# Shaping a minibinder for an adenylate/guanylate cyclase domain

The target is an adenylate/guanylate cyclase domain-containing protein from the Terrabacteria group.

Target sequence: MRSYGRSIEDRGDRFLTSMLFTDIVGSTALAATLGASKWKELLARHNERAERVIDRHHGRLVETTGDGLLALFDGAERAVRSAIAVRGAMNALELEIRQGVHTGEIELVGGGVRGIAVHLAARIMALAGAGEILVSSTVHDLVDASGLAFEDRGSHELKGFSGARQVFAVVEEKAALEEPAALEKAAAQG

Starting binder: SLLERLFRAEDAEEYRRLYREAMREARERHRRRPSAWFEFGGILMSFRGLKRVLEERLRELEAAQ

Predicted starting complex, target first:
Amino acid sequence: MRSYGRSIEDRGDRFLTSMLFTDIVGSTALAATLGASKWKELLARHNERAERVIDRHHGRLVETTGDGLLALFDGAERAVRSAIAVRGAMNALELEIRQGVHTGEIELVGGGVRGIAVHLAARIMALAGAGEILVSSTVHDLVDASGLAFEDRGSHELKGFSGARQVFAVVEEKAALEEPAALEKAAAQG
Amino acid sequence: SLLERLFRAEDAEEYRRLYREAMREARERHRRRPSAWFEFGGILMSFRGLKRVLEERLRELEAAQ
Repeated sequence: MRSYGRSIEDRGDRFLTSMLFTDIVGSTALAATLGASKWKELLARHNERAERVIDRHHGRLVETTGDGLLALFDGAERAVRSAIAVRGAMNALELEIRQGVHTGEIELVGGGVRGIAVHLAARIMALAGAGEILVSSTVHDLVDASGLAFEDRGSHELKGFSGARQVFAVVEEKAALEEPAALEKAAAQG
Repeated sequence: SLLERLFRAEDAEEYRRLYREAMREARERHRRRPSAWFEFGGILMSFRGLKRVLEERLRELEAAQ
């Protein structure tokens, strides 16, 4: 029989990963409105859809907290694209989520996740508003040439971290706003 | 915080007392916000994970006495 507290301390390979945290916005109020049975059913659909999207993006769902989750990816671009897909899947369920992405070294241990990076990722998610995907400056730099567009959300002091940290929001590509209506109108007339 | 004090407790009597208080607070936080994450000994975990780890550590400390 493994020692219970010692298993946590003895587990130990650190590895570099990109972390995605998500959280349902307004979940307490929504649960109260729907009632326990309907809320439980909606959470089951949330978890099933999120797991499917994460798996499709070759991520690893490490943990759920009921209406939140933590997933790991081999790269920052996969994590961000998965976040966009998860948001779309949740919008289809009429759920607004907030999300945070960071890349750094962590260790999986019994009971949870250890490492300064996982705490930073969680703080970034907590900073996000409804429908937002926030990323660290690390993630922003890693995916800069990927075709993803970002908006600078300035520097924020994050609980447990010294100094202000730059964060960025994932936004729709600027090219899509530039000419989408004109192209659609031209195609319809052709 | 109660969880920080609980992590540092080495005596089973002290741990058991703090455990009851910490679990009451954690259950209330979880009820109000099911997505809440908890930190115990520098490890980030869900409420389900926290409960399991705290119970295992209590058993460990009681077995050592």

All structures here are computed, and each reported effect comes from assessing a predicted interface, with nothing measured.

## The binder's two strands

The first variant is F7Y/I43V. Binder F7, in helix 1, has no steady target contact, while I43, in strand 2, rests against target V109, G112 and V113. In silico, the pair should raise affinity, and it becomes the incumbent. Y7 meets target I8 and hydrogen-bonds to E9. V43 keeps the old contacts and adds I8 and R114, and binder F40 also reaches I8. Better burial of that hydrophobic residue may explain the gain, though neither mutation can take sole credit.

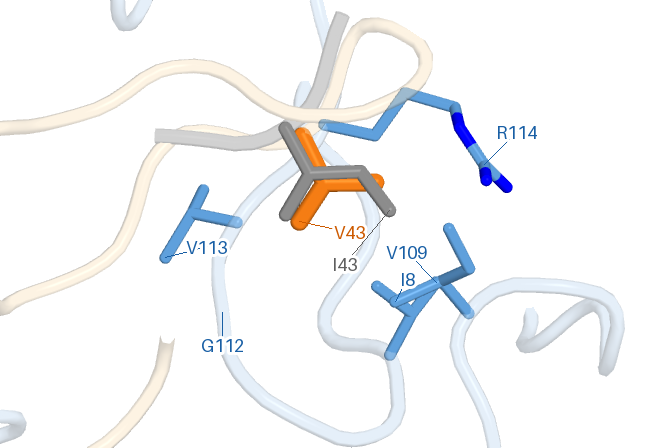
I43V beside target I8, V109, G112, V113 and R114, with the old side chain gray, the new one orange and target residues blue. In every panel, a dashed line is a polar contact in that particular model; the discussion ignores those that don't recur across predictions.

F40L changes the strand 1 residue that now touches target I8. Predicted binding goes down relative to the incumbent. L40 still meets I8 and adds target Y4, so the contacts alone do not explain the loss.

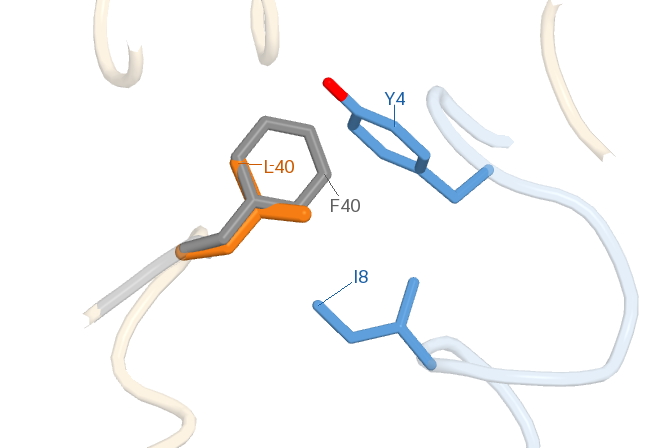
F40L with target Y4 and I8.

L44H alters a strand 2 leucine that nestles against target F21, V118 and H119 while its backbone hydrogen-bonds to that of V113. Judged against the incumbent, it confers greatly diminished predicted binding. No reliable pose emerges. A polar ring probably suits this largely hydrophobic pocket poorly.

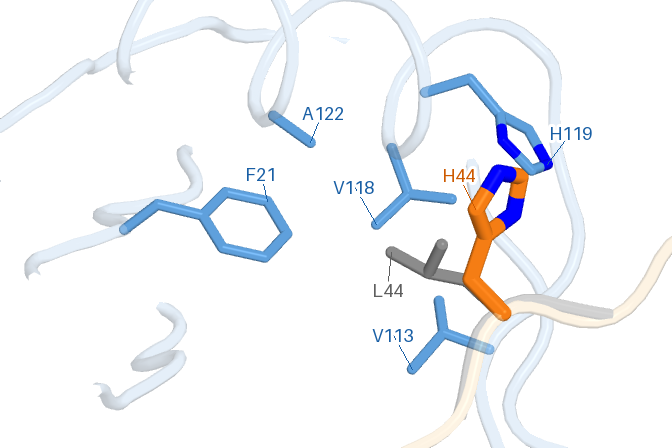
L44H laid onto the incumbent's pose, near target F21, V113, V118, H119 and A122.

L44I puts an isomer of leucine in the same pocket. The binder bearing it is expected to engage the target far less tightly than the incumbent does. I44 retains the backbone bond and touches V118 and H119, but misses F21, and binder R48 loses its salt bridge to target E63. Isoleucine branches closer to the backbone, which suggests that shape matters here as well as hydrophobicity.

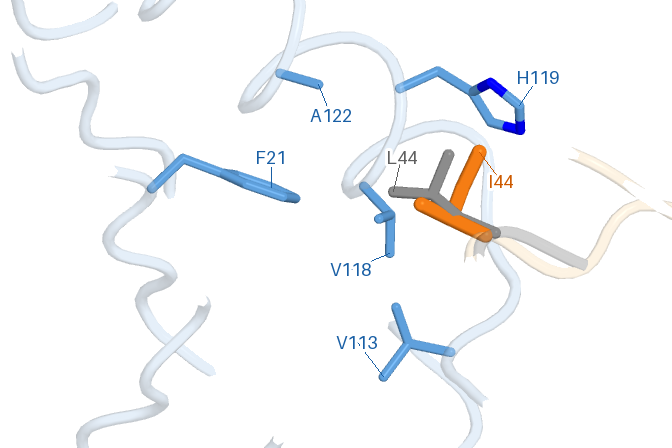
L44I among target F21, V113, V118, H119 and A122.

## Contacts around target E63, I8 and H119

S46P replaces a binder loop serine that lies against target E63 and hydrogen-bonds to it. The computed binding call is a large loss. P46 touches E63 and T65, and binder S35 gains a hydrogen bond to target D67, but the bond to E63 disappears and binder F40 and V43 leave I8. Proline cannot donate a hydrogen bond and restricts the backbone, and either could be costly here.

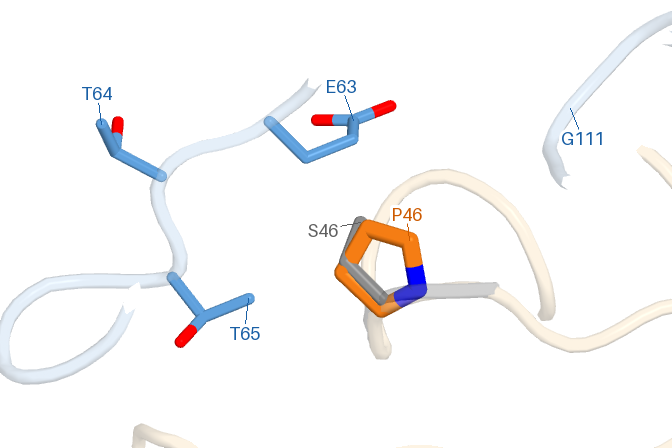
S46P near target E63, T64, T65 and G111.

Y7F/V43K changes binder Y7, which contacts target I8 and E9, and V43, which sits among I8, V109, G112, V113 and R114. In silico, the pair should sharply lower affinity. The model cannot place this variant with confidence. Since the starting binder docks with F7, the likelier culprit is lysine's charge in a mostly nonpolar patch beside an arginine, although it is not tested alone.

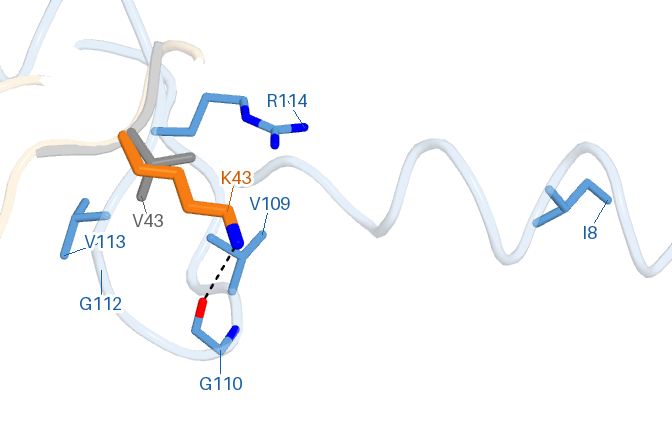
V43K beside target I8, V109, G110, G112, V113 and R114.

E39D shortens an acidic strand 1 side chain that leans on target H119. Modelled binding goes up, making this the new incumbent. D39 still touches H119, while binder F40 and V43 lose contact with I8. The shorter acid may sit more comfortably by the histidine, but the contacts do not account for the gain.

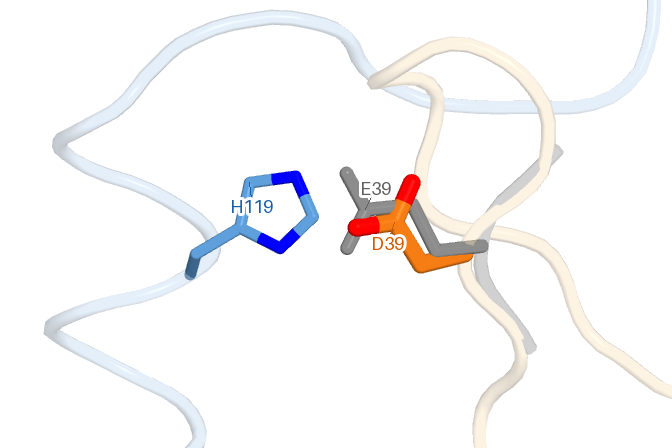
E39D next to target H119.

## The loop before strand 1

P34Q replaces a binder proline that only grazes target T65 and D67. Judged against the incumbent, it confers essentially no change in predicted binding and is not kept. Q34 hydrogen-bonds to target W39, binder R33 forms a salt bridge with target D23, and binder W37 reaches target L69. Added contacts need not bring a net gain, perhaps because polar groups give up water to make them.

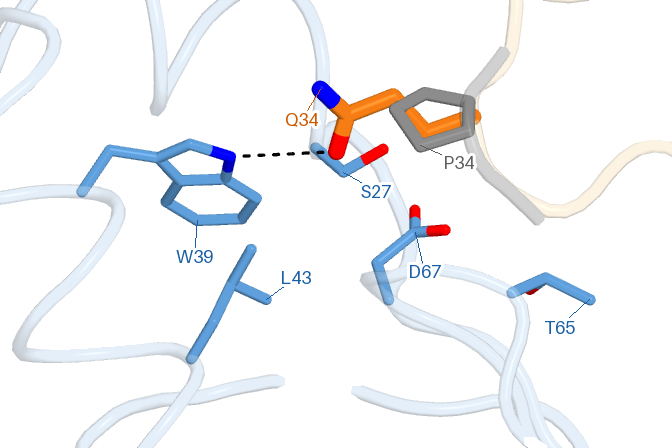
P34Q near target S27, W39, L43, T65 and D67.

A36L enlarges a residue in the same loop that just brushes target T65. The binder bearing it is predicted to engage the target about as tightly as the incumbent, which stays. L36 finds no steady partner, so its extra hydrophobic surface probably goes unused.

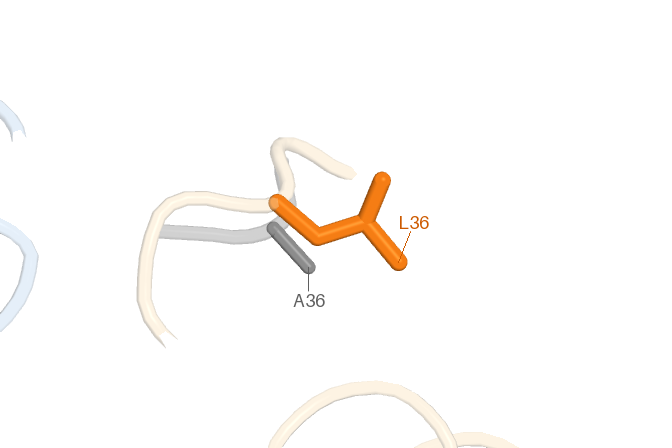
A36L, with no target residue close enough to draw.

## The turn and its flanking strands

G42N/V43I changes the binder's turn glycine, whose backbone hydrogen-bonds to target H119, and the valine against V109, G112, V113 and R114. The computed binding call is a heavy loss. No trustworthy pose results. The starting binder accommodates I43, so suspicion falls on N42: a tight turn may need glycine's small size and backbone freedom.

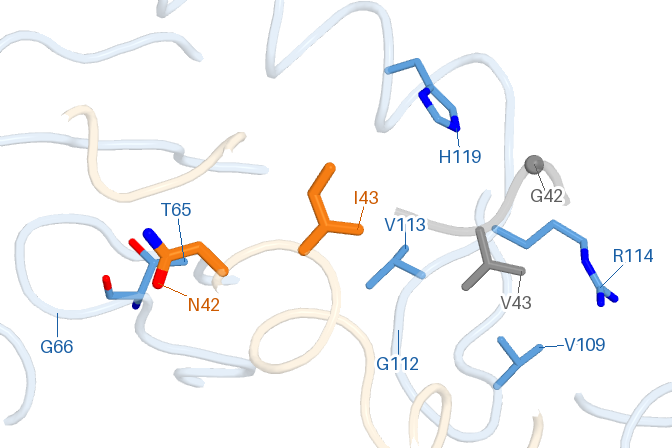
G42N/V43I laid onto the incumbent's pose, near target T65, G66, V109, G112, V113, R114 and H119.

D39Q/M45S removes the binder's acid beside target H119 and the strand 2 methionine lying on target G111. In silico, this should greatly lower affinity. The docking becomes uncertain. Losing the charge, the nonpolar cover over G111, or both could be responsible.

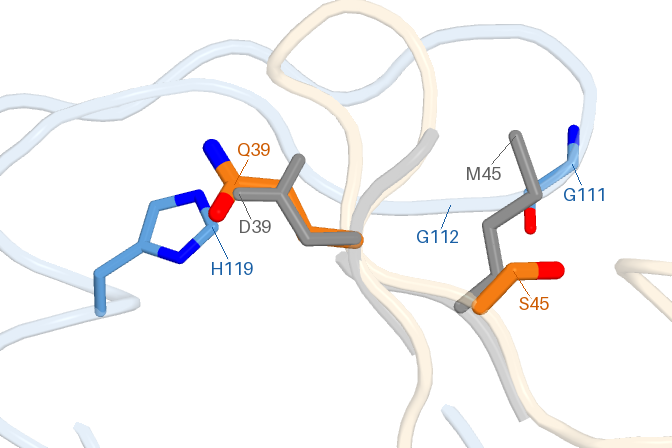
D39Q/M45S laid onto the incumbent's pose, near target G111, G112 and H119.

G42A/L44M alters both the glycine bonded to target H119 and the leucine in the F21 pocket. Predicted binding falls far below the incumbent's. Again there is no dependable pose. Alanine may strain the turn, and unbranched methionine may fit the pocket poorly, but their effects cannot be separated.

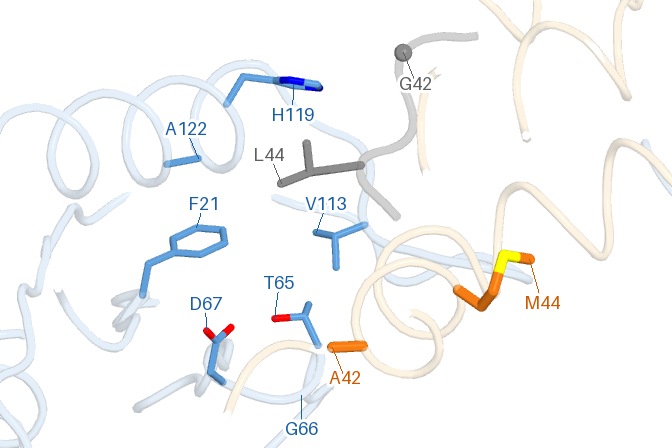
G42A/L44M laid onto the incumbent's pose, near target F21, T65, G66, D67, V113, H119 and A122.

L44F/R52P changes that same leucine and a binder helix 3 arginine that skims target G111. Judged against the incumbent, the pair confers much weaker modelled binding. The pose shifts. F44 keeps the backbone bond and touches target V118, H119 and A122, but not F21, while P52 meets target R6. Binder Y7, F40 and V43 gain contact with I8, yet G42 loses its bond to H119 and M45 leaves G111. An oversized ring or a helix disturbed by proline could each explain the result.

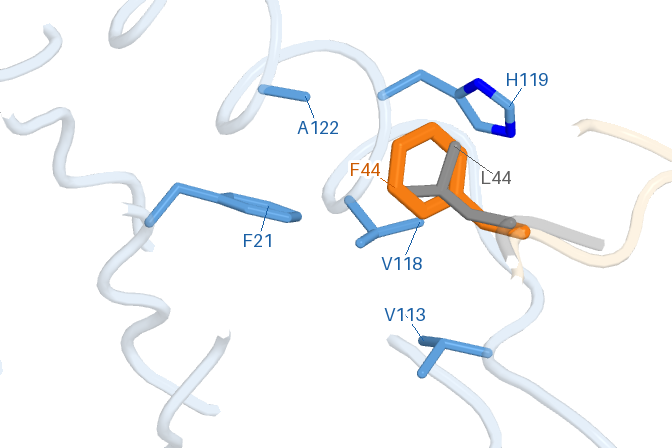
L44F among target F21, V113, V118, H119 and A122.

## The helices and the residues facing H119

E14A/G49N changes binder E14, in helix 2 with no steady target contact, and G49, in helix 3 and scarcely touching target G111. The binder bearing both is expected to engage the target more tightly than the incumbent, and replaces it. A14 makes no steady contact either, but N49 hydrogen-bonds to target E63 and the backbone of G111, and packs against G111. Binder W37 reaches L69, and F40 and V43 return to I8. The amide linking two parts of the target is a plausible cause, though a contribution from A14 cannot be excluded.

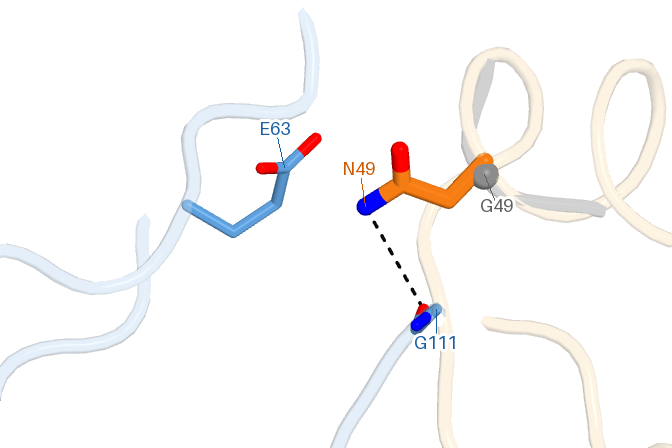
G49N with target E63 and G111.

D39Y/V43Q replaces the binder's aspartate at target H119 and its valine in the patch around I8 and V113. The predicted binding call is a large loss. No convincing pose is found. Tyrosine trades charge for bulk, and glutamine brings a polar group into a mostly hydrophobic site, so either may be at fault.

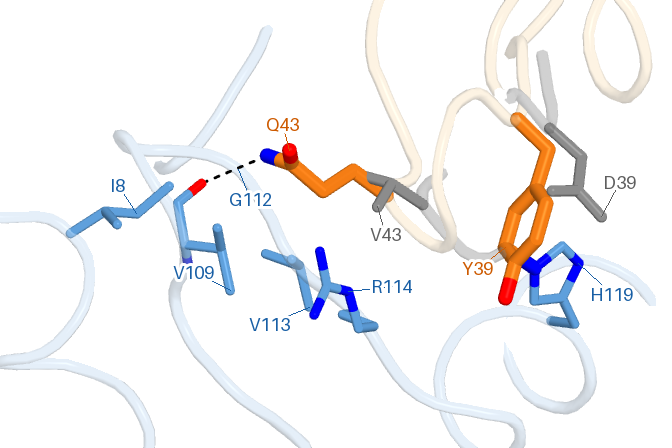
D39Y/V43Q near target I8, V109, G112, V113, R114 and H119.

P34V/D39A changes the binder proline that grazes target T65 and D67, along with the aspartate on H119. In silico, affinity should drop steeply. V34 has no steady contact, and A39 hardly reaches H119. Binder R33 gains a salt bridge to D67 and A36 meets T65, but S35 loses its hydrogen bonds to target D23 and D67. A rearranged loop, the missing acid, or both may underlie the drop.

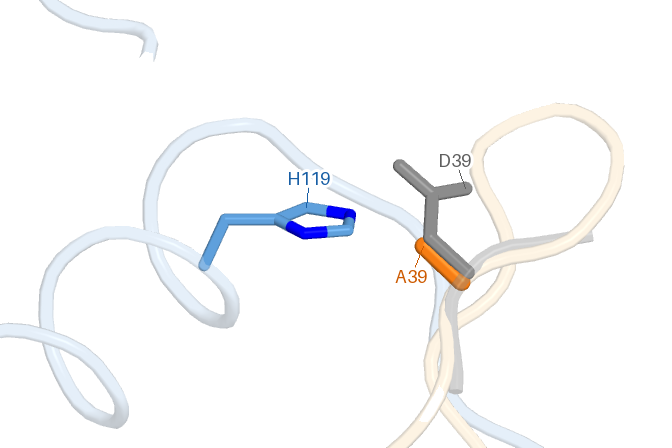
D39A next to target H119.

## What this target wants

The best design carries F7Y, E14A, E39D, I43V and G49N. It has a confidently modelled interface and is predicted to bind far better than the starting binder.

Final binder: SLLERLYRAEDAEAYRRLYREAMREARERHRRRPSAWFDFGGVLMSFRNLKRVLEERLRELEAAQ

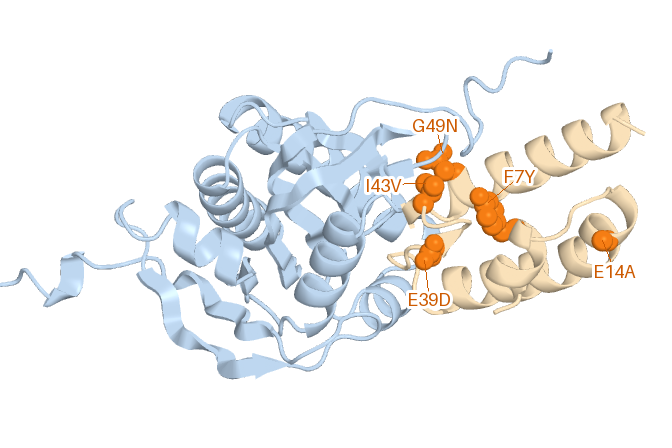
The whole final complex, with the target pale blue, the binder pale orange and side chains that differ from the start as orange spheres.

The predictions favor a hydrophobic center on the binder's second strand. Leucine at 44 packs against target F21, V118 and H119 and pairs its backbone with V113, and a compact nonpolar residue such as valine suits 43. Nearby, binder W37 covers target F21, L69 and L70, while Y7, F40 and V53 join V43 around target I8. Phenylalanine is preferred to leucine at 40.

Around that center, the predictions favor specific polar partners. Binder S46, R48 and N49 all engage target E63, S35 bonds to D23 and D67, and R57 pairs with E9. Aspartate is preferred to glutamate at 39, beside target H119. Glutamine at 34 and leucine at 36 bring no predicted benefit.

The clearest things to avoid are histidine or isoleucine at binder position 44 and proline at 46. With less certainty, because the evidence comes from paired mutations, the predictions also argue against other replacements for L44, losing G42 or M45, removing the acid at 39, placing a polar or charged side chain at 43, and putting proline at 52.